Fitting a nanobody to a SnoaL-like protein

The surface this nanobody covered, on a SnoaL-like domain-containing protein from unclassified Candidatus Saccharibacteria, combined a helix with neighboring strands. The helix mixed small and charged side chains, while the strands offered arginines and a hydrophobic patch.

Target sequence: MSSNGKFDIKNLKRAWESGDVSQLMANYAEGFKQTEMDASTPPSNPRLRTRQQFADVVESGLARGAKMTLSNLVPGQKQAAYGFSCLMPSGVKMVGNTILELKNGKIIKDTTVQVLDK

Starting nanobody: QVKLEESGGGLVQAGGSLRLSCAASGSITDEYTIGWFRQAPGKEREFVADIDLSDDRTYYADSVKGRFTIYRDNYKNTVYLQMNSLKPEDTAVYYCNAFSVIGSTAYWGQGTQVTVSS

Co-folded model of the target and the binder:
């Protein structure tokens, strides 16, 4: 339970690692957008996701047992950051870094760079 | 880019069987897992079964192990869920889902109703 208007990156880490999609998505503002870059996209044409598209990916992975681990937490008022790993039960592993933009205690933008670790 | 169309839902008596179909079209590749989720009224959507398109490895929720079987038709990009020994607790809208952790992409079907009467 967070205070109104205050972002707590440790709460975000707990939400990701718990796998509770509703608890996790509560940290994300209604107009949230994600920009994601990986080996299959050029930096000049990254993947763009609306809040709902992001939620669909998150639900699909977490419900299948994706294990997220957040590390290297960098707290802040307007921006925050973390590193992560994601391990699927299949053995597929992703690692990456995310920069967050914050407004009114909610995440309004996520910029993620990730690579396959398999 | 991927479209999923479910069929095969209906009304069945407890102890009966149904087979659900999920026809996938568009840019589906063997990087995807295709699976089934279900949502009962007033509950969150929950995982049921999954099949990895690269090697046909399957995963099941504990509540359906031994009663449900997921498999696919190599000719038509269709995934089936054979549901045997159905119980009233299996009553839900069943959703097909395609997920790629590598591409960080997910797609949902529109759902098909399964109702198990006592």
């Amino acid at each position: 339970m967070s205070s109104n208007g205050k972002f707590d990156i440790k709460n975000l880490k707990r939400a990701w690692e718990s796998g509770d999609v509703s608890q996790l998505m509560a940290n994300y503002a209604e107009g949230f957008k994600q920009t994601e870059m990986d080996a299959s996209t050029p930096p000049s044409n990254p993947r763009l996701r609306t809040r709902q598209q992001f939620a669909d990916v998150v639900e699909s992975g977490l419900a299948r047992g994706a294990k997220m681990t957040l590390s290297n937490l960098v707290p802040g008022q307007k921006q925050a950051a973390y590193g992560f790993s994601c391990l699927m039960p299949s053995g597929v592993k992703m690692v990456g870094n995310t920069i967050l933009e914050l407004k009114n205690g909610k995440i309004i933008k996520d910029t993620t760079v990730q690579v396959l670790d398999k | 880019q991927v479209k999923l169309e479910e069929s095969g839902g209906g009304l069945v008596q407890a102890g009966g069987s149904l087979r659900l179909s999920c026809a996938a079209s568009g840019s589906i590749t063997d990087e995807y897992t295709i699976g089934w989720f279900r949502q009962a009224p007033g509950k969150e959507r929950e995982f049921v079964a999954d099949i990895d398109l690269s090697d046909d490895r399957t995963y099941y929720a504990d509540s359906v192990k031994g009663r449900f079987t997921i498999y696919r038709d190599n000719y038509k990009n269709t995934v089936y869920l054979q549901m045997n020994s159905l119980k009233p607790e299996d009553t839900a809208v069943y959703y097909c889902n395609a997920f790629s952790v590598i591409g960080s992409t997910a797609y949902w079907g529109q759902g098909t109703q399964v109702t198990v009467s006592s």

All structures and binding outcomes here were computed, and none was measured. Numbering runs sequentially along each chain, with no antibody scheme. A script made each variant from the current lead, initially the starting nanobody, and every replacement was in the binder's variable loops, CDR1, CDR2 and CDR3.

1. The first variant changed R to K at position 57 in CDR2 and F to I at position 99 in CDR3. R57 had grazed target S90, while F99 had rested against target S60, G61, R64 and M88. The pair appeared detrimental to predicted binding. I99 kept only target S60 and R64, and the binder's T33, V101 and S104 also lost contacts, although S104 gained one with target R47. Isoleucine probably could not span helix and strand as the ring had.

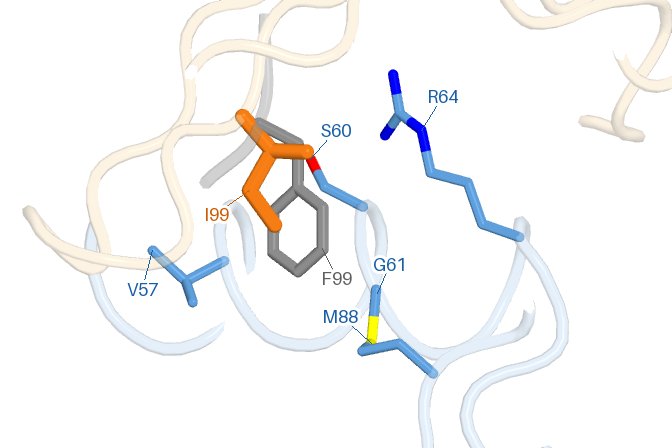
F to I at position 99, with the old side chain gray, the new one orange, and target V57, S60, G61, R64 and M88 blue. Dashes in these pictures mark polar contacts in a single prediction; the discussion ignores those that don't recur across predictions.

2. Next came G to K at position 35 in CDR1 and Y to H at position 59 in CDR2. G35 had marginal contact with target R64, and Y59 with target P89 and S90. Taken together, the replacements appeared to strongly disfavor modelled binding. The binder could not be placed reliably, but a long, positive lysine beside the target's arginine was a plausible problem.

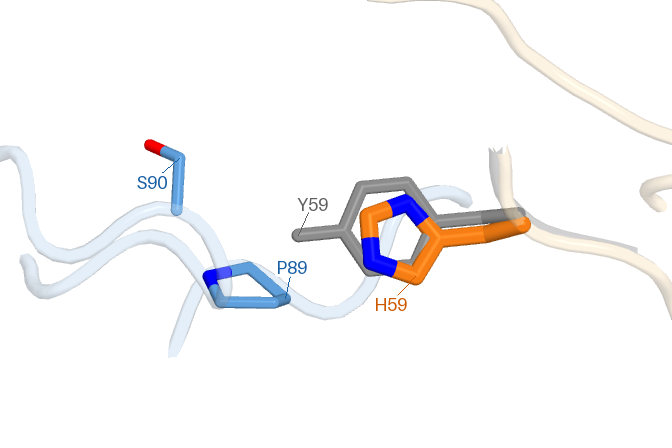
Y to H at position 59, laid onto the earlier design's pose beside target P89 and S90.

3. This variant combined D to G at positions 50 and 52 with G to Y at position 103. D50 had formed a salt bridge with target R64, D52 had no consistent partner, and the G103 backbone had hydrogen-bonded to target R47. Assessed against the target, it showed a loss in predicted affinity. The salt bridge vanished, which may have outweighed new hydrogen bonds from the Y103 backbone to target R49 and from binder S104 to target E36.

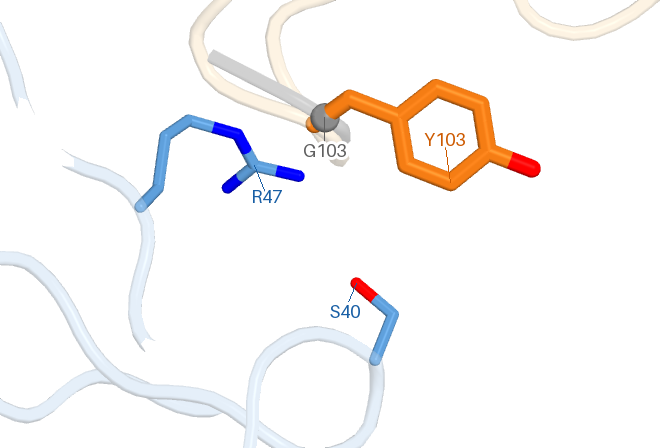
G to Y at position 103, with target S40 and R47.

4. The replacements were T to E at position 33, I to Y at position 34 and A to N at position 106. T33 had hydrogen-bonded to target R64, I34 had brushed it, and A106 had sat against target D56 and V57. With these changes, engagement was expected to be severely impaired. No dependable complex emerged to explain why, though all three side chains had grown and crowding was possible.

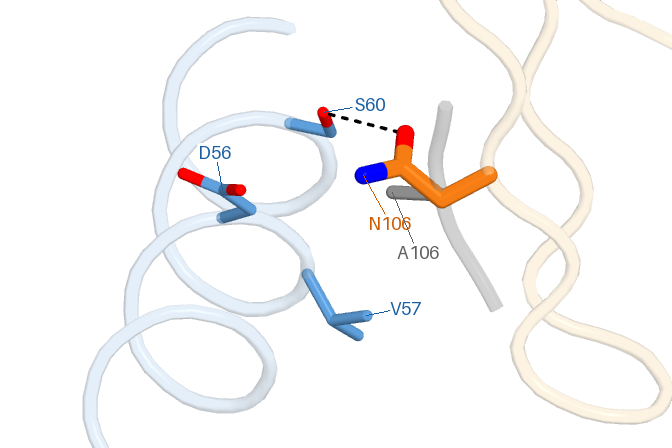
A to N at position 106, with target D56, V57 and S60.

5. G to Y at position 35 was paired with N to E at position 97. G35 had lain just within reach of target R64, while N97 had hydrogen-bonded to both that arginine and target S60. The computed verdict was greatly reduced binding. The arrangement of the complex was uncertain. Tyrosine may have needed more room than glycine left, and glutamate's side chain could not donate hydrogen bonds as asparagine's could.

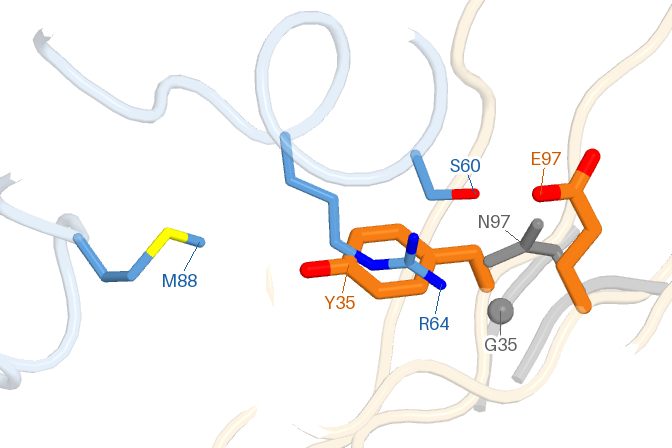
G to Y at position 35 and N to E at position 97, laid onto the earlier design's pose near target S60, R64 and M88.

6. This variant changed T to S at position 33, F to T at position 99 and S to D at position 104. T33 had bonded to target R64, F99 had spanned the target's helix and M88, and S104 had hydrogen-bonded to target R49 and Q114. The combination appeared highly detrimental to predicted binding. Its contacts could not be trusted, leaving the loss of the large ring as one possible cause.

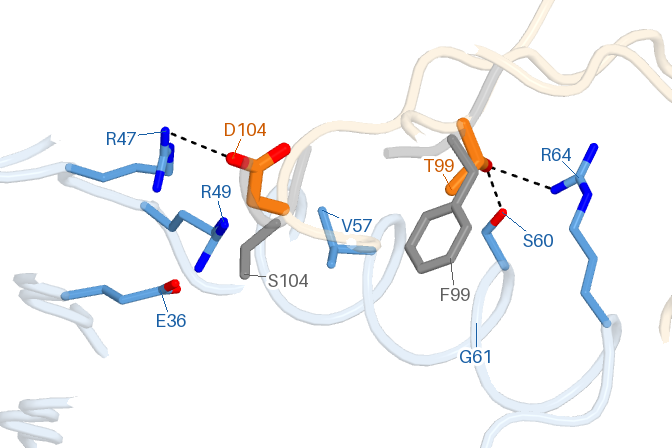
S to D at position 104 and F to T at position 99, with target residues including R47, R49, S60 and R64.

7. F to I at position 99 returned, now with S to G at position 104. The ring had covered target S60, G61, R64 and M88, and the serine had bonded to target R49 and Q114. As a pair, they appeared to strongly disfavor computed binding. I99 again missed target G61 and M88, and G104 kept only the backbone bond to target R49. The drop exceeded that of variant 1, perhaps because glycine also loosened the loop.

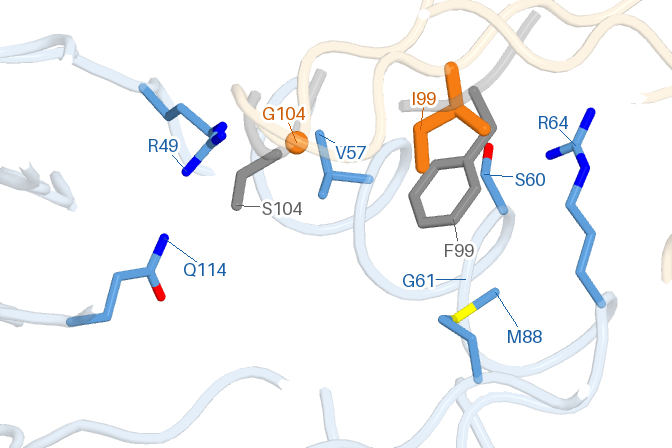
F to I at position 99 and S to G at position 104, with target residues including R49, R64, M88 and Q114.

8. Here the changes were G to S at position 35, F to Y at position 99 and A to I at position 106. The old residues had all faced the target helix, G35 and F99 at its R64 and A106 at its D56 and V57. Modelled against the target, the variant showed a large loss in affinity. No reliable placement was found. Each replacement added bulk, possibly more than a close fit allowed.

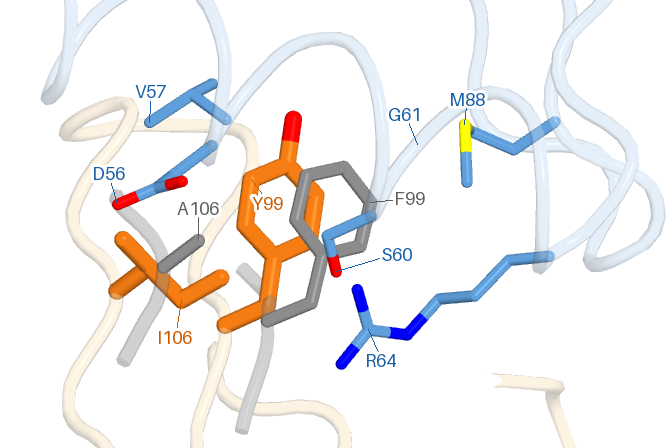
F to Y at position 99 and A to I at position 106, with target residues including D56, V57, R64 and M88.

9. T to N at position 33 came with V to A at position 101. T33 had hydrogen-bonded to target R64, and V101 had leaned on target M88 and V92. With this pair, engagement was predicted to be enhanced, and the variant became the current lead. N33 only skimmed target R64, and A101 kept just target M88, so the contacts did not explain the gain.

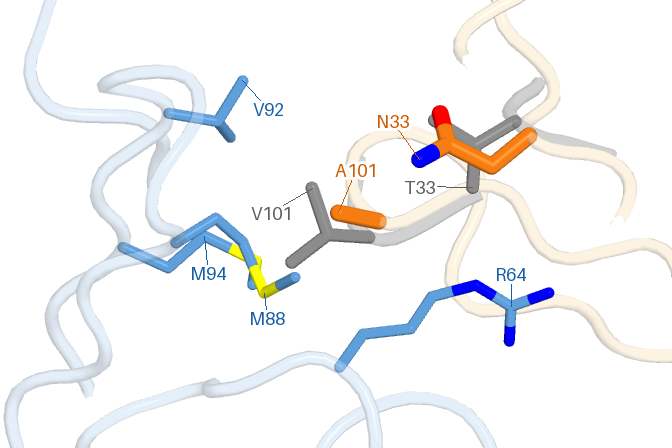
V to A at position 101 and T to N at position 33, with target R64, M88, V92 and M94.

10. The current lead, carrying N33 and A101, received N to T at position 97, F to L at position 99 and G to D at position 103. N97 and F99 had both engaged target S60 and R64, and the G103 backbone had held target R47. The predicted verdict was sharply reduced binding. No trustworthy complex resulted, though disturbing both hydrogen bonding and packing at the helix could have been responsible.

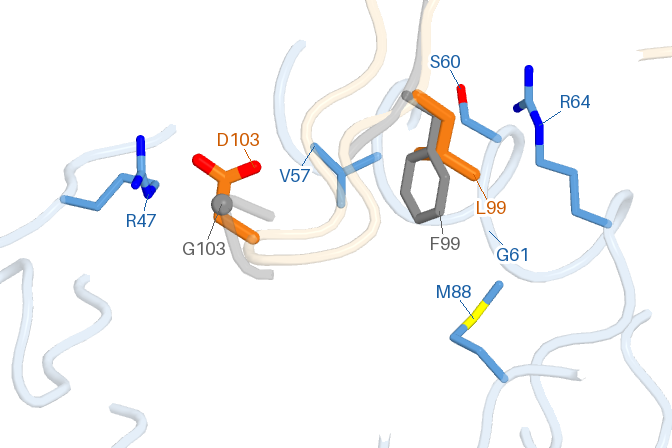
F to L at position 99 and G to D at position 103, laid onto the earlier design's pose near target R47, R64 and M88.

11. This variant combined N to D at position 33, D to Q at position 52 and F to W at position 99. N33 had grazed target R64, D52 had grazed target S90, and F99 had covered its usual helix-and-strand site. The set appeared very detrimental to modelled binding. All three kept their partners, so the contacts gave no explanation. Tryptophan may have reached the same residues while fitting them poorly.

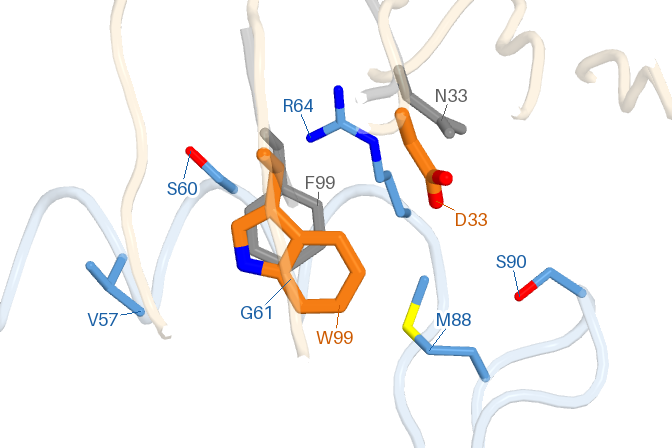
F to W at position 99 and N to D at position 33, with target residues including S60, G61, R64 and M88.

12. T to N at position 29 accompanied A to V at position 101. T29 had no regular target contact, and A101 had touched target M88. Together they appeared binding-neutral in the prediction, and the current lead stayed. N29 found no partner, while V101 regained target V92. This hinted that position 101 tolerated either side chain, although neither replacement was tested alone.

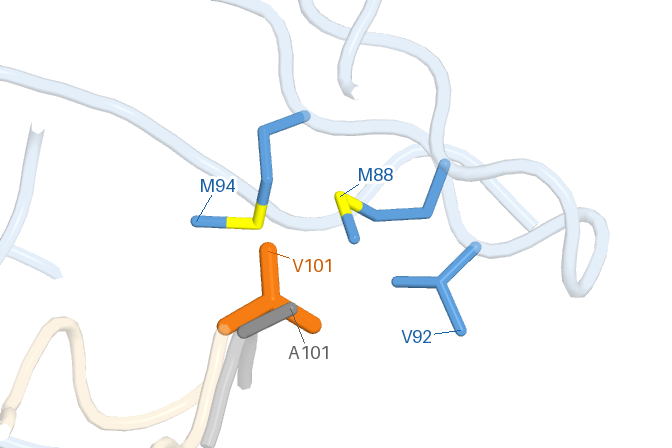
A to V at position 101, with target M88, V92 and M94.

13. Next were D to E at position 50 and I to A at position 102. D50 had both pressed against target R64 and paired with its charge, while I102 had met target L116. Set against the target, the variant showed a large loss in computed affinity. E50 kept the salt bridge but lost the packing, and binder N97 lost a backbone hydrogen bond with target R64. A102 still reached target L116. The longer acid may have disturbed the fit around the arginine, and alanine probably buried less hydrophobic surface.

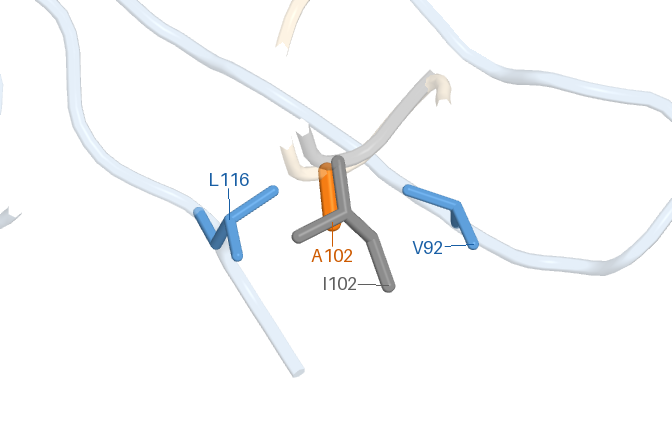
I to A at position 102, with target V92 and L116.

14. This variant changed N to F at position 33 and I to L at position 102. N33 had brushed target R64, and I102 had rested on target L116. With both in place, engagement was expected to be impaired. F33 only skimmed target R64 and S90, L102 shifted to target V92 and K118, and binder A101 lost target M88. Leucine's different branching may have repositioned the loop.

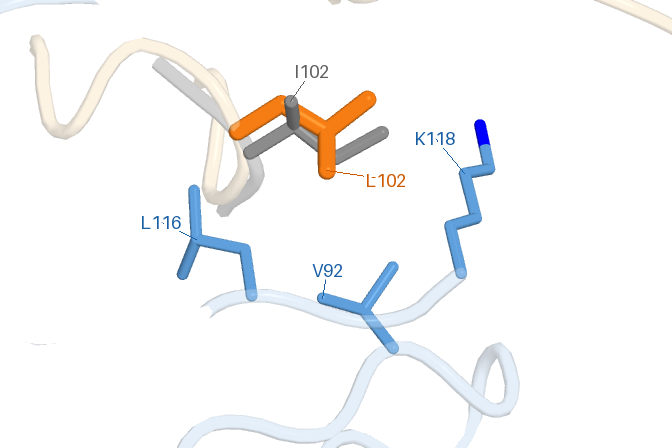
I to L at position 102, with target V92, L116 and K118.

15. F to M at position 99 was joined by S to T at position 104. F99 had contacted target S60, G61, R64 and M88, and the S104 backbone had bonded to target R49. The modelled verdict was reduced binding. Those contacts survived and T104 added packing against target R47, but binder G103 lost its bond to that arginine and binder A101 left target M88. A flexible methionine or threonine's extra methyl may have nudged the loop.

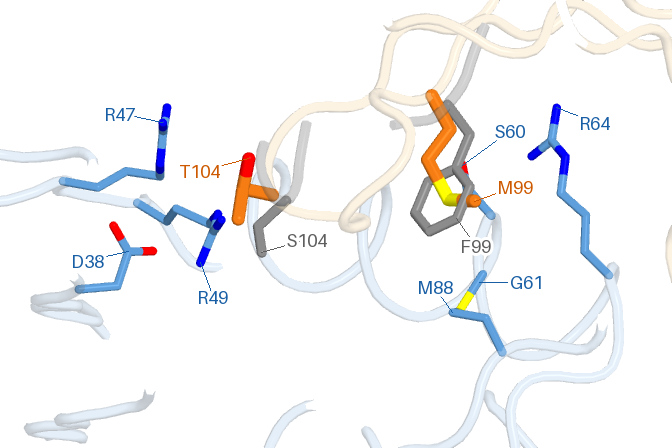
F to M at position 99 and S to T at position 104, with target residues including R47, R49, R64 and M88.

16. The replacements were F to V at position 99 and I to T at position 102. F99 had linked the target's helix and M88, and I102 had lain against target L116. The pair appeared strongly detrimental to predicted binding. V99 missed target G61 and M88, while T102 kept its partner. Binder A101 traded target M88 for a backbone bond to target S90, and binder G103 let go of target R47. Smaller, less hydrophobic side chains probably covered this surface poorly.

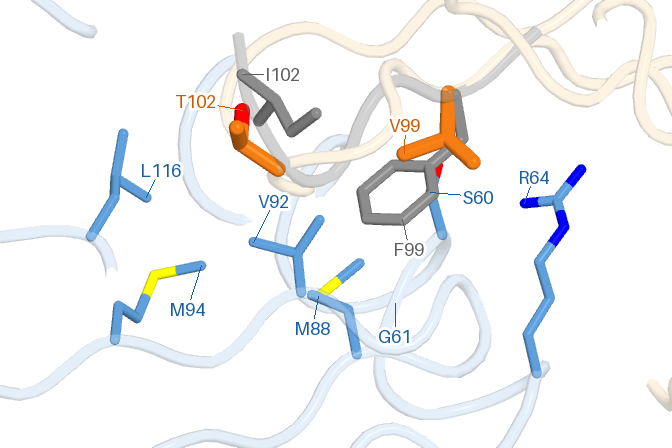
F to V at position 99 and I to T at position 102, with target residues including R64, M88, V92 and L116.

17. This variant combined T to N at position 29, G to L at position 103 and T to L at position 105. T29 had no lasting partner, the G103 backbone had bonded to target R47, and T105 had grazed target R47 and V57. Taken together, the replacements appeared to favor predicted binding, and the variant became the current lead. Contacts explained little: N29 stayed free, L103 kept the backbone bond, and L105 added only a light touch on target R49. Replacing glycine may have steadied the loop, but no replacement could be credited individually.

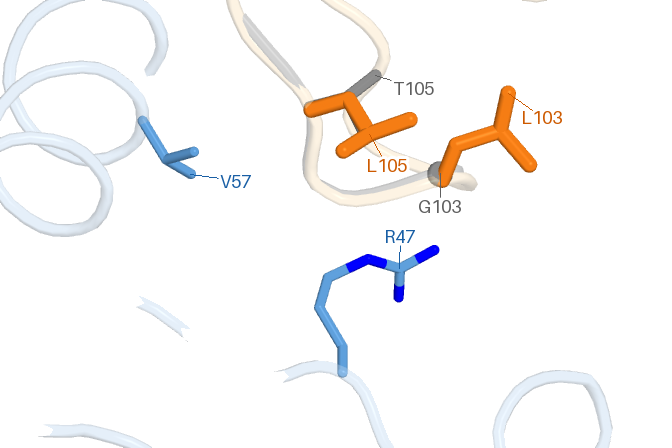
G to L at position 103 and T to L at position 105, with target R47 and V57.

Variant 17 was the best design overall, with a confidently modelled interface and far better predicted binding than the start. It carried T to N at positions 29 and 33, V to A at position 101, G to L at position 103 and T to L at position 105.

Final nanobody: QVKLEESGGGLVQAGGSLRLSCAASGSINDEYNIGWFRQAPGKEREFVADIDLSDDRTYYADSVKGRFTIYRDNYKNTVYLQMNSLKPEDTAVYYCNAFSAILSLAYWGQGTQVTVSS

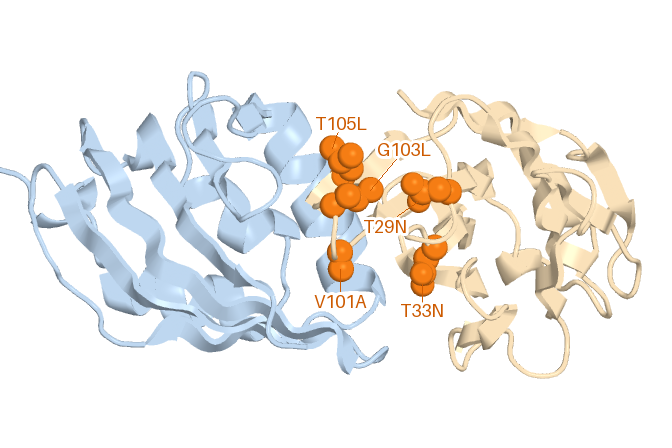
The whole final complex, with the target pale blue, the binder pale orange and side chains that differ from the start as orange spheres.

The predictions favored a binder that surrounded target R64 with a short acid at position 50, a hydrogen-bonding asparagine at 97 and a phenylalanine at 99 that also reached target M88. On the strands, they favored alanine or valine at 101, isoleucine at 102 against target V92 and L116, and backbone bonds from 103 and 104 to target R47 and R49. Asparagine at 33 and leucines at 103 and 105 belonged to favorable combinations, and a small alanine at 106 fitted against target D56 and V57.

The binder's framework, which was never varied, also carried the interface. Aromatic F37, F47 and W108 lay against the target helix, R45 formed a salt bridge with target E59, and E44 hydrogen-bonded to target S22.

Because replacements always came in groups, the cautions rest on patterns. Every variant that replaced binder F99 fared worse in the predictions, whether the substitute was smaller, larger or more flexible. The predictions likewise favored avoiding added bulk at positions 35 and 106, and leaving the binder's D50, N97, I102 and S104 unchanged.